Scientist: The target is a two-component system response regulator from Nanchangia anserum.

Its sequence is: MTQGDDVADTDYLDLLVYSEDSALREAVISAVGSRPGKGLPRARWTEAATAAGAQDKIHHGNFAAIVLDAETTKVSGMVLAKTLEQEEDTVPPVIMLVARPQDEWLARFSGAMTCVALPIDPRELQEAVAGAVA

The starting minibinder is: HRRRRRESLSEEELEELEELFKMIIDFVEEHREGFRFLRFLLEMYKGRLTKETYEKAKEIIEEAEASPDPDEGAQEQMKKVFELVFEQLKQ

A model of the two together, with the target as the first chain:
Amino acid sequence: MTQGDDVADTDYLDLLVYSEDSALREAVISAVGSRPGKGLPRARWTEAATAAGAQDKIHHGNFAAIVLDAETTKVSGMVLAKTLEQEEDTVPPVIMLVARPQDEWLARFSGAMTCVALPIDPRELQEAVAGAVA
Amino acid sequence: HRRRRRESLSEEELEELEELFKMIIDFVEEHREGFRFLRFLLEMYKGRLTKETYEKAKEIIEEAEASPDPDEGAQEQMKKVFELVFEQLKQ
Repeated sequence: MTQGDDVADTDYLDLLVYSEDSALREAVISAVGSRPGKGLPRARWTEAATAAGAQDKIHHGNFAAIVLDAETTKVSGMVLAKTLEQEEDTVPPVIMLVARPQDEWLARFSGAMTCVALPIDPRELQEAVAGAVA
Repeated sequence: HRRRRRESLSEEELEELEELFKMIIDFVEEHREGFRFLRFLLEMYKGRLTKETYEKAKEIIEEAEASPDPDEGAQEQMKKVFELVFEQLKQ
């Protein structure tokens, strides 16, 4: 059974996920599913494994929201978010994945619109994405 | 043209960092939050620091976080790290 019908549908919700952990990126994509909420377009994901790659893709793209991993080991999503705020003319709504509620203030300082706790609750992440793009 | 940024921090950026640090010292209930901010600062501005300063600041944070007694010494270590980093950012 093929899943990707070749439909001429240009109405996608472009989303980016940044983490060095490919399992976490896959969990994010799976948790949000094909449509983040009622009346929203299908999600179309771009993955980034490095902060430089993420910034490059954000600079050249037009994402409706971005999901950043604050806990990744090389460059925290919080450092990336603040870098984007300082270096890019526009920054998509930022959803920050954090391990601890105590770090939400720093995530907001770095530019996050919304925080989602790790491990991912699919409903919480879906709601965060839907809220960011509304 | 992704990068057209200046090399130095603006006066406004420096003031923001200093005010945030004062808030952390005065109002944050857990020392871990303060050290998380200092790790953020260290990583955010790593390219503006000498390798020696970066490694020294990182070592202080790691030793403080590993301490079984997180009390009074934590604030002094946070101030020490902030001063090390902030002085280089001002240049």

Colleague: The structures and binding effects are all computed, not measured, and may be mistaken.

Scientist: Does the binder edit H1S leave the target bound more firmly than the starting design does?

Colleague: No, just as firmly, by the prediction. Position 1 lies in the binder's opening loop, where neither histidine nor serine keeps a steady contact with the target. The starting sequence remains the working design.

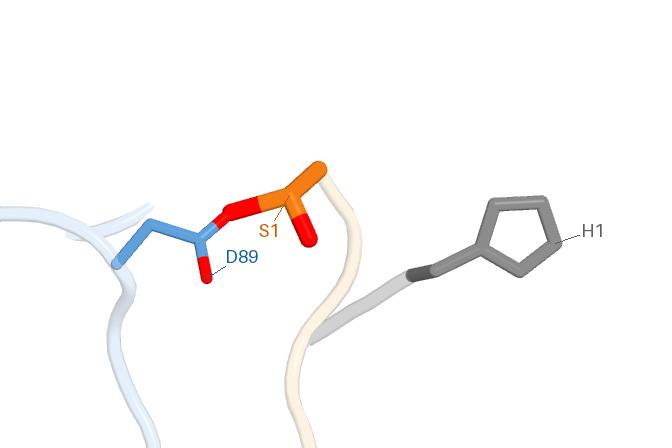
H1S near target Asp89, with the old binder laid onto the new pose, the old side chain gray, the new one orange and target residues blue. Each close-up shows one of several predicted models, with close polar atoms joined by dashes; a bond that most other predictions lack is treated as absent in the text.

Scientist: Is the combination of R3E, I24H and R36K a gain or a loss for binding?

Colleague: A predicted loss, so it is set aside. Loop position 3 has no lasting contact either way, and in helix 1, His24 rests on target Trp105 as isoleucine does. In helix 2, Lys36 keeps the salt bridges to target Glu71 and Asp103 but loses arginine's hydrogen bond to the backbone of target Ala70. That bond may matter, as may putting a more polar group against the tryptophan, but this step cannot separate them.

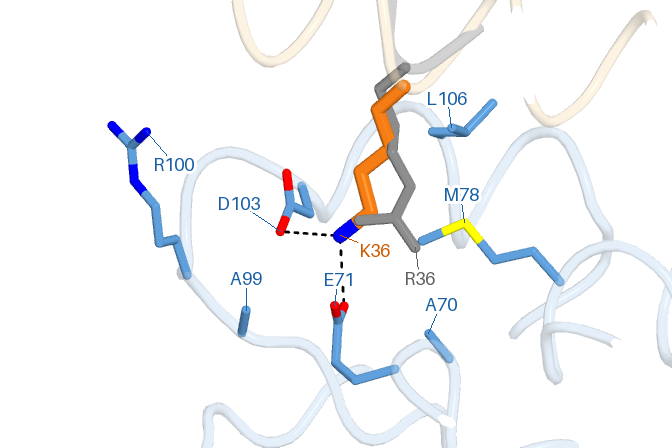
R36K among target residues including Ala70, Glu71 and Asp103.

Scientist: If a variant with R2N, F37Y and M44W were made, would it lose grip on the target?

Colleague: Yes, its predicted grip would loosen greatly, with no reliable bound arrangement. In the working design, loop residue Arg2 touches target His59, while in helix 2 Phe37 lies against target Trp105 and Met44 against target Val79, Lys82 and Thr83. Both helix edits add bulk and might crowd the interface, though no single edit can be blamed. None is kept.

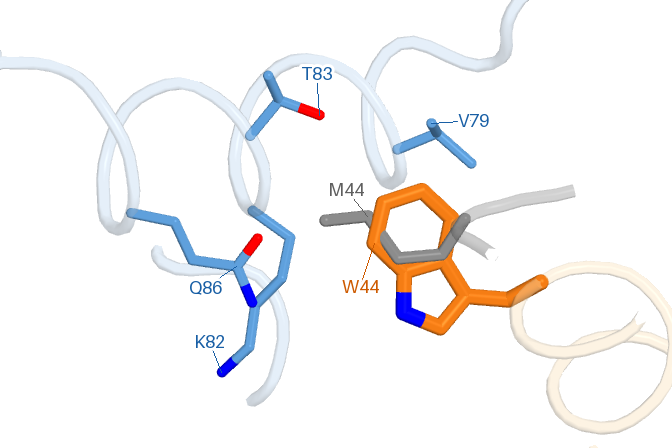
M44W beside target Val79, Lys82, Thr83 and Gln86.

Scientist: Does the variant with R5L, L20W and E43W lose affinity?

Colleague: Yes, much of the predicted affinity is lost, and the binder's placement becomes uncertain. Beforehand, loop residue Arg5 has no stable partner, Leu20 in helix 1 sits against target Trp105 and Phe109, and Glu43 in helix 2 grazes target Val79. Two large, rigid indole rings may be hard to accommodate there. All three edits are dropped.

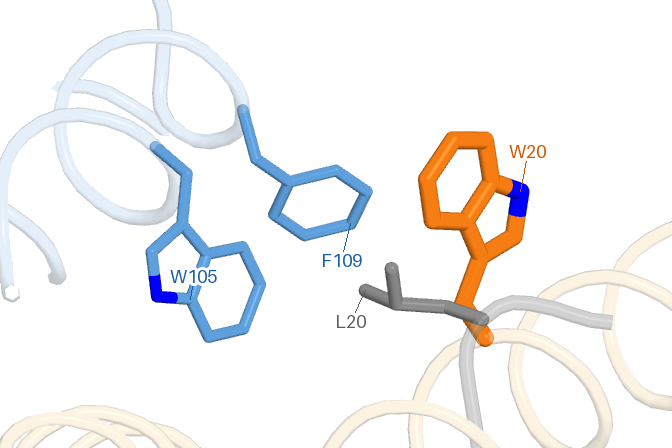
L20W by target Trp105 and Phe109, with the variant laid onto the earlier design's pose.

Scientist: Does F37Q hold the target more firmly than the working design does?

Colleague: Yes, more firmly in the model, and it is carried forward. Gln37 keeps the contact with target Trp105 and adds target Leu106. The binder also shifts, bringing its Met23, Arg36 and Phe40 against target Trp105, Arg100 and Ser76, respectively. Binder Arg32 leaves the like charge of target Arg100, while binder Glu33 loses target Gln102 and Arg36 gives up its bond to target Ala70. A slimmer, flexible side chain may let the whole interface settle more favorably.

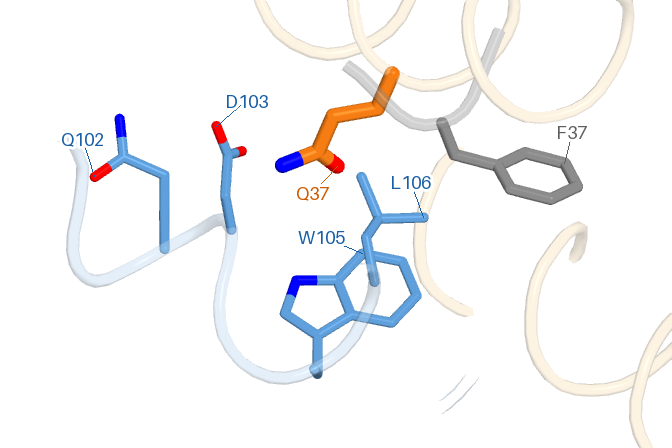
F37Q with target Gln102, Asp103, Trp105 and Leu106.

Scientist: Would you call R4K a gain or a loss?

Colleague: Seemingly neither; the prediction is a wash. In the binder's loop, Arg4 makes a backbone-to-backbone hydrogen bond with target Glu87 and a salt bridge with target Asp89, whereas Lys4 simply leans on Glu87. Those polar links appear to add little, perhaps because water competes for them. The working design is unchanged.

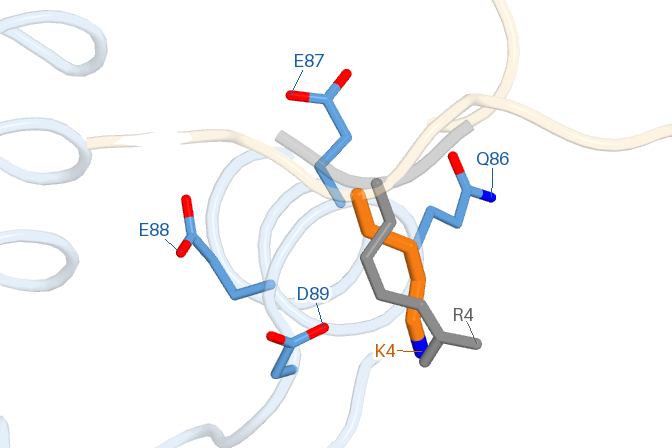
R4K alongside target Gln86, Glu87, Glu88 and Asp89.

Scientist: Would the binder lose grip with Y45F?

Colleague: No, its computed grip stays the same. Tyr45 in helix 2 rests against target Phe109, and phenylalanine keeps that contact while also reaching target Lys82. The ring survives the edit, so the hydroxyl looks dispensable in this pose. With nothing gained, tyrosine stays.

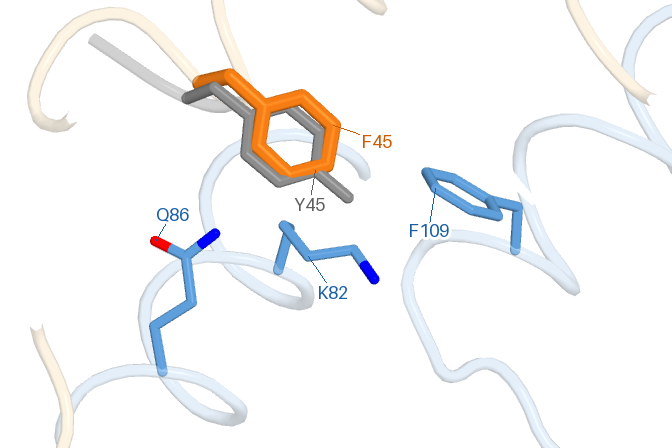
Y45F near target Lys82, Gln86 and Phe109.

Scientist: Does L41F cost affinity?

Colleague: Yes, predicted affinity falls, so leucine is retained. Leu41 in helix 2 nestles against target Leu106 and Phe109, but Phe41 holds no steady contact. Both are hydrophobic, which suggests that shape matters here and that a flat ring cannot fit where the branched chain does.

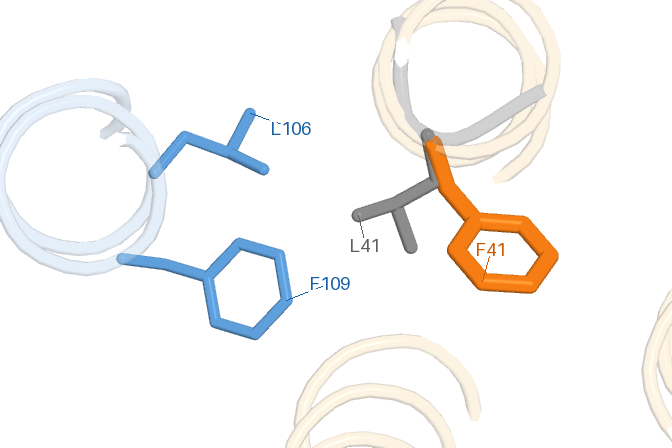
L41F with target Leu106 and Phe109.

Scientist: Do E16S, R36Q and Q37E together leave the target more firmly bound?

Colleague: No, far less firmly by the prediction, which yields no dependable pose. In the working design, Glu16 in helix 1 touches target Phe109, Arg36 lies against target Arg100 and pairs with target Asp103, and Gln37 meets target Trp105 and Leu106. Removing a positive charge and adding a negative one near Asp103 could turn attraction into repulsion, and serine offers less packing surface. Their separate effects are unknown, and none is adopted.

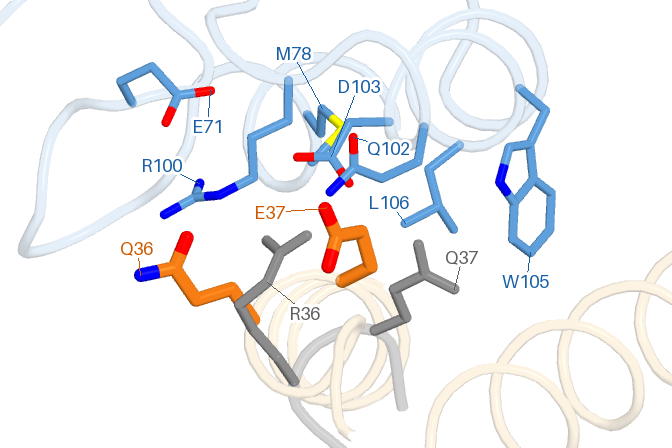
Q37E and R36Q near target Arg100, Asp103, Trp105 and Leu106, with the variant laid onto the earlier design's pose.

Scientist: Is M44Y a gain or a loss, in your view?

Colleague: A large predicted loss, leaving no convincing complex. Binder Met44 now fits among target Met78, Val79, Lys82, Phe109 and Ser110. A flexible chain can probably follow that surface where a rigid ring cannot, consistent with the earlier step that included tryptophan here. Methionine stays.

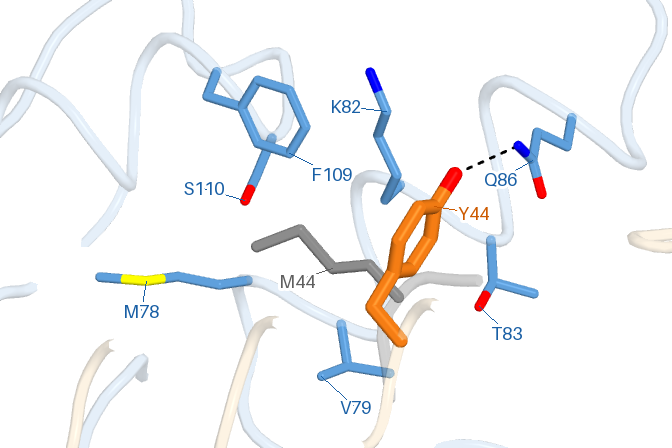
M44Y among target residues including Met78, Val79, Lys82, Phe109 and Ser110.

Scientist: Would a variant combining H1S, R4K and M23R lose grip?

Colleague: No, its modelled grip would tighten, and all three join the working design. Ser1 loses histidine's contact with target His59, and Lys4 only brushes target Gln86, Glu87 and Asp89, without arginine's hydrogen bond and salt bridge. In helix 1, Arg23 takes over methionine's contact with target Trp105, and elsewhere binder Gln37 gains a hydrogen bond to target Asp103. Arginine can interact favorably with an aromatic ring, and each loop edit is neutral alone in an earlier design. That makes M23R a plausible contributor, but no variant isolates it.

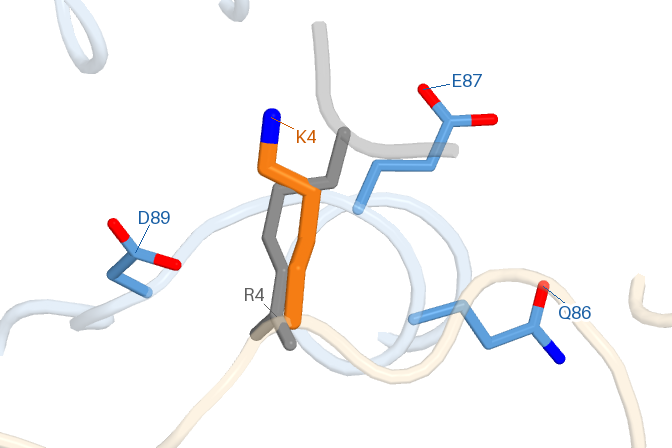
R4K near target Gln86, Glu87 and Asp89, with the old binder laid onto the new pose.

Scientist: Is affinity lost with R5Q, L41T and R48A?

Colleague: Yes, predicted affinity drops sharply, and the edits are discarded. Binder Arg5 in the loop and Arg48 in helix 2 each lose a glancing touch on target Gln86. Leu41 sits against target Leu106 and Phe109, whereas the smaller, polar threonine scarcely reaches Leu106. Lost hydrophobic packing is a reasonable guess, although two positive charges disappear in the same step.

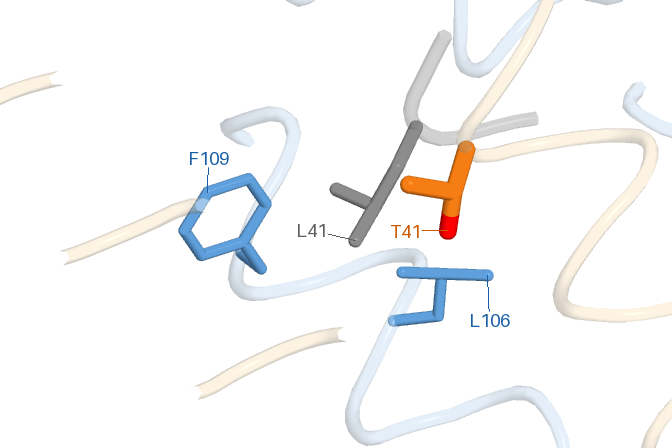
L41T beside target Leu106 and Phe109.

Scientist: Is the target held more firmly with I24M?

Colleague: No, less firmly in the model, so isoleucine remains. Binder Ile24 presses on target Trp105, while methionine finds no lasting contact, and binder Leu41 also loses target Leu106. The stiffer, branched isoleucine may present its surface to the tryptophan more consistently.

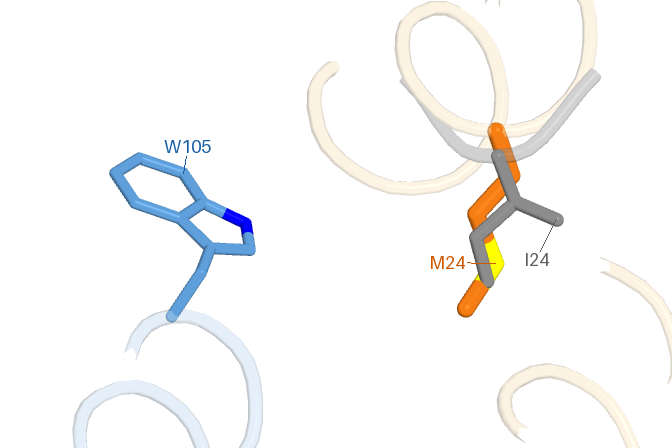
I24M next to target Trp105.

Scientist: Does Y45S come out as a gain or a loss?

Colleague: A heavy predicted loss, with no trustworthy placement of the binder. Serine removes the ring that lies against target Phe109. Since phenylalanine is tolerated here and serine's hydroxyl is no substitute, the ring's bulk seems to be what counts. Tyr45 is kept.

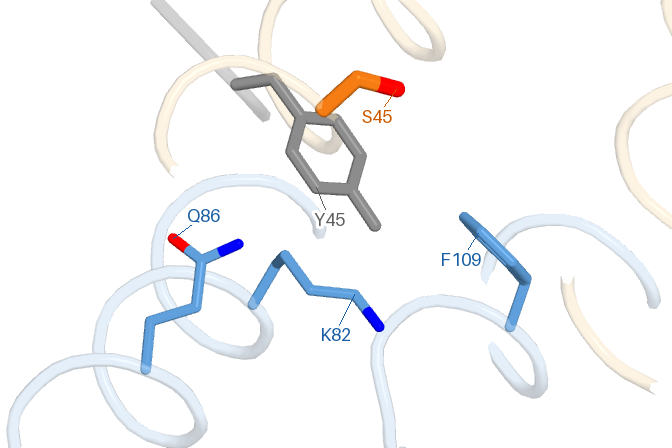
Y45S with target Lys82, Gln86 and Phe109.

Scientist: Would I24V loosen the grip?

Colleague: Yes, the expected grip would loosen, so it is not kept. Both side chains touch target Trp105, and the contacts alone do not explain the difference. Valine is one carbon smaller and may cover the ring less fully.

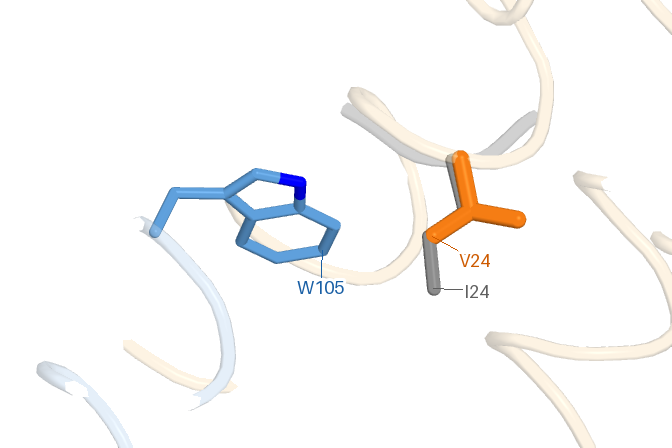
I24V beside target Trp105.

Scientist: Does the L20V variant lose affinity?

Colleague: No, it gains predicted affinity and becomes the working design. Binder Leu20 contacts target Trp105, Leu106 and Phe109. Valine keeps only the two aromatic partners, and binder Leu41 also parts from Leu106, so the contacts do not account for the gain. A compact residue may let helix 1 sit more comfortably, which would fit the poor result of the step containing L20W.

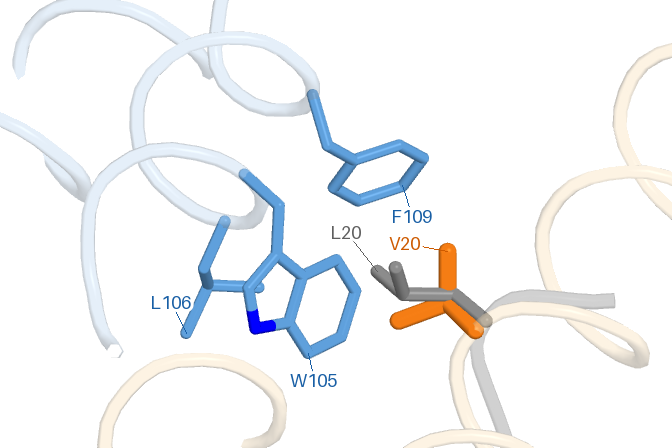
L20V with target Trp105, Leu106 and Phe109.

Scientist: Does Q37L leave the target bound more firmly?

Colleague: No, less firmly, as computed, and glutamine stays. Gln37 hydrogen-bonds to target Asp103 and the backbone of target Gln102 while touching target Leu106. Leucine lies against Asp103 and Leu106, but its side chain cannot make those bonds. Binder Phe27 gains target Gln102, and binder Arg36 trades its packing against target Arg100 for a salt bridge to target Glu71, apparently without making up the difference.

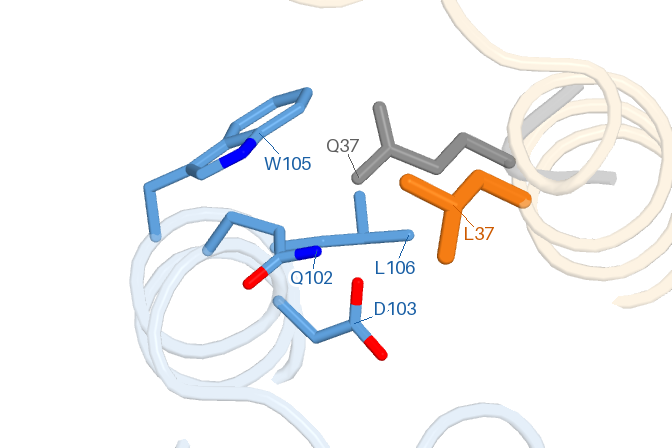
Q37L among target Gln102, Asp103, Trp105 and Leu106.

Scientist: Which design is best overall?

Colleague: The one carrying H1S, R4K, L20V, M23R and F37Q. It is predicted to bind far better than the start, with a confidently modelled interface.

Its sequence is: SRRKRRESLSEEELEELEEVFKRIIDFVEEHREGFRQLRFLLEMYKGRLTKETYEKAKEIIEEAEASPDPDEGAQEQMKKVFELVFEQLKQ

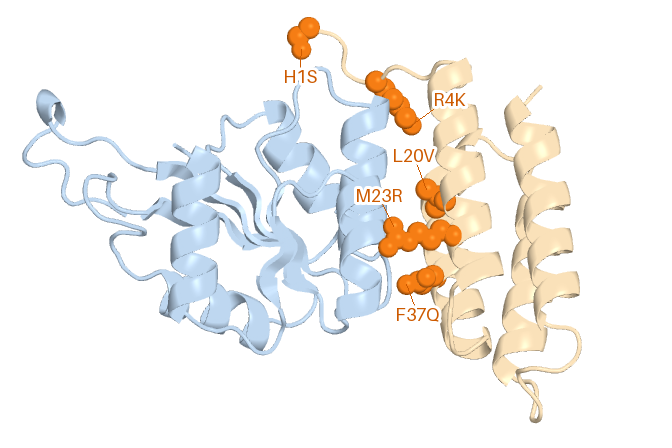
The whole final complex, with the target pale blue, the binder pale orange and side chains that differ from the start as orange spheres.

Scientist: What does this target want from a binder?

Colleague: The predictions favor closely fitted cover for target Trp105, Leu106 and Phe109. On binder helix 1, that means a compact valine at 20 and isoleucine at 24, flanked by Glu16 and Arg23. On helix 2, they favor leucine at 41, flexible methionine at 44 and an aromatic ring at 45. Binder Phe40 also covers target Ser76, Met78 and Leu106, though no edit tests it.

At the polar edge, around target Gln102 and Asp103, they favor a neutral hydrogen-bonding glutamine at binder position 37 beside a positive arginine at 36, although 36 changes only alongside other edits. Loop positions 1 and 4 appear tolerant. The predictions argue against aromatic rings at 41 or 44, methionine or valine at 24, serine at 45 and a purely hydrophobic residue at 37. Less certainly, they also disfavor great bulk at 20, a small polar residue at 41 and negative charge near target Asp103.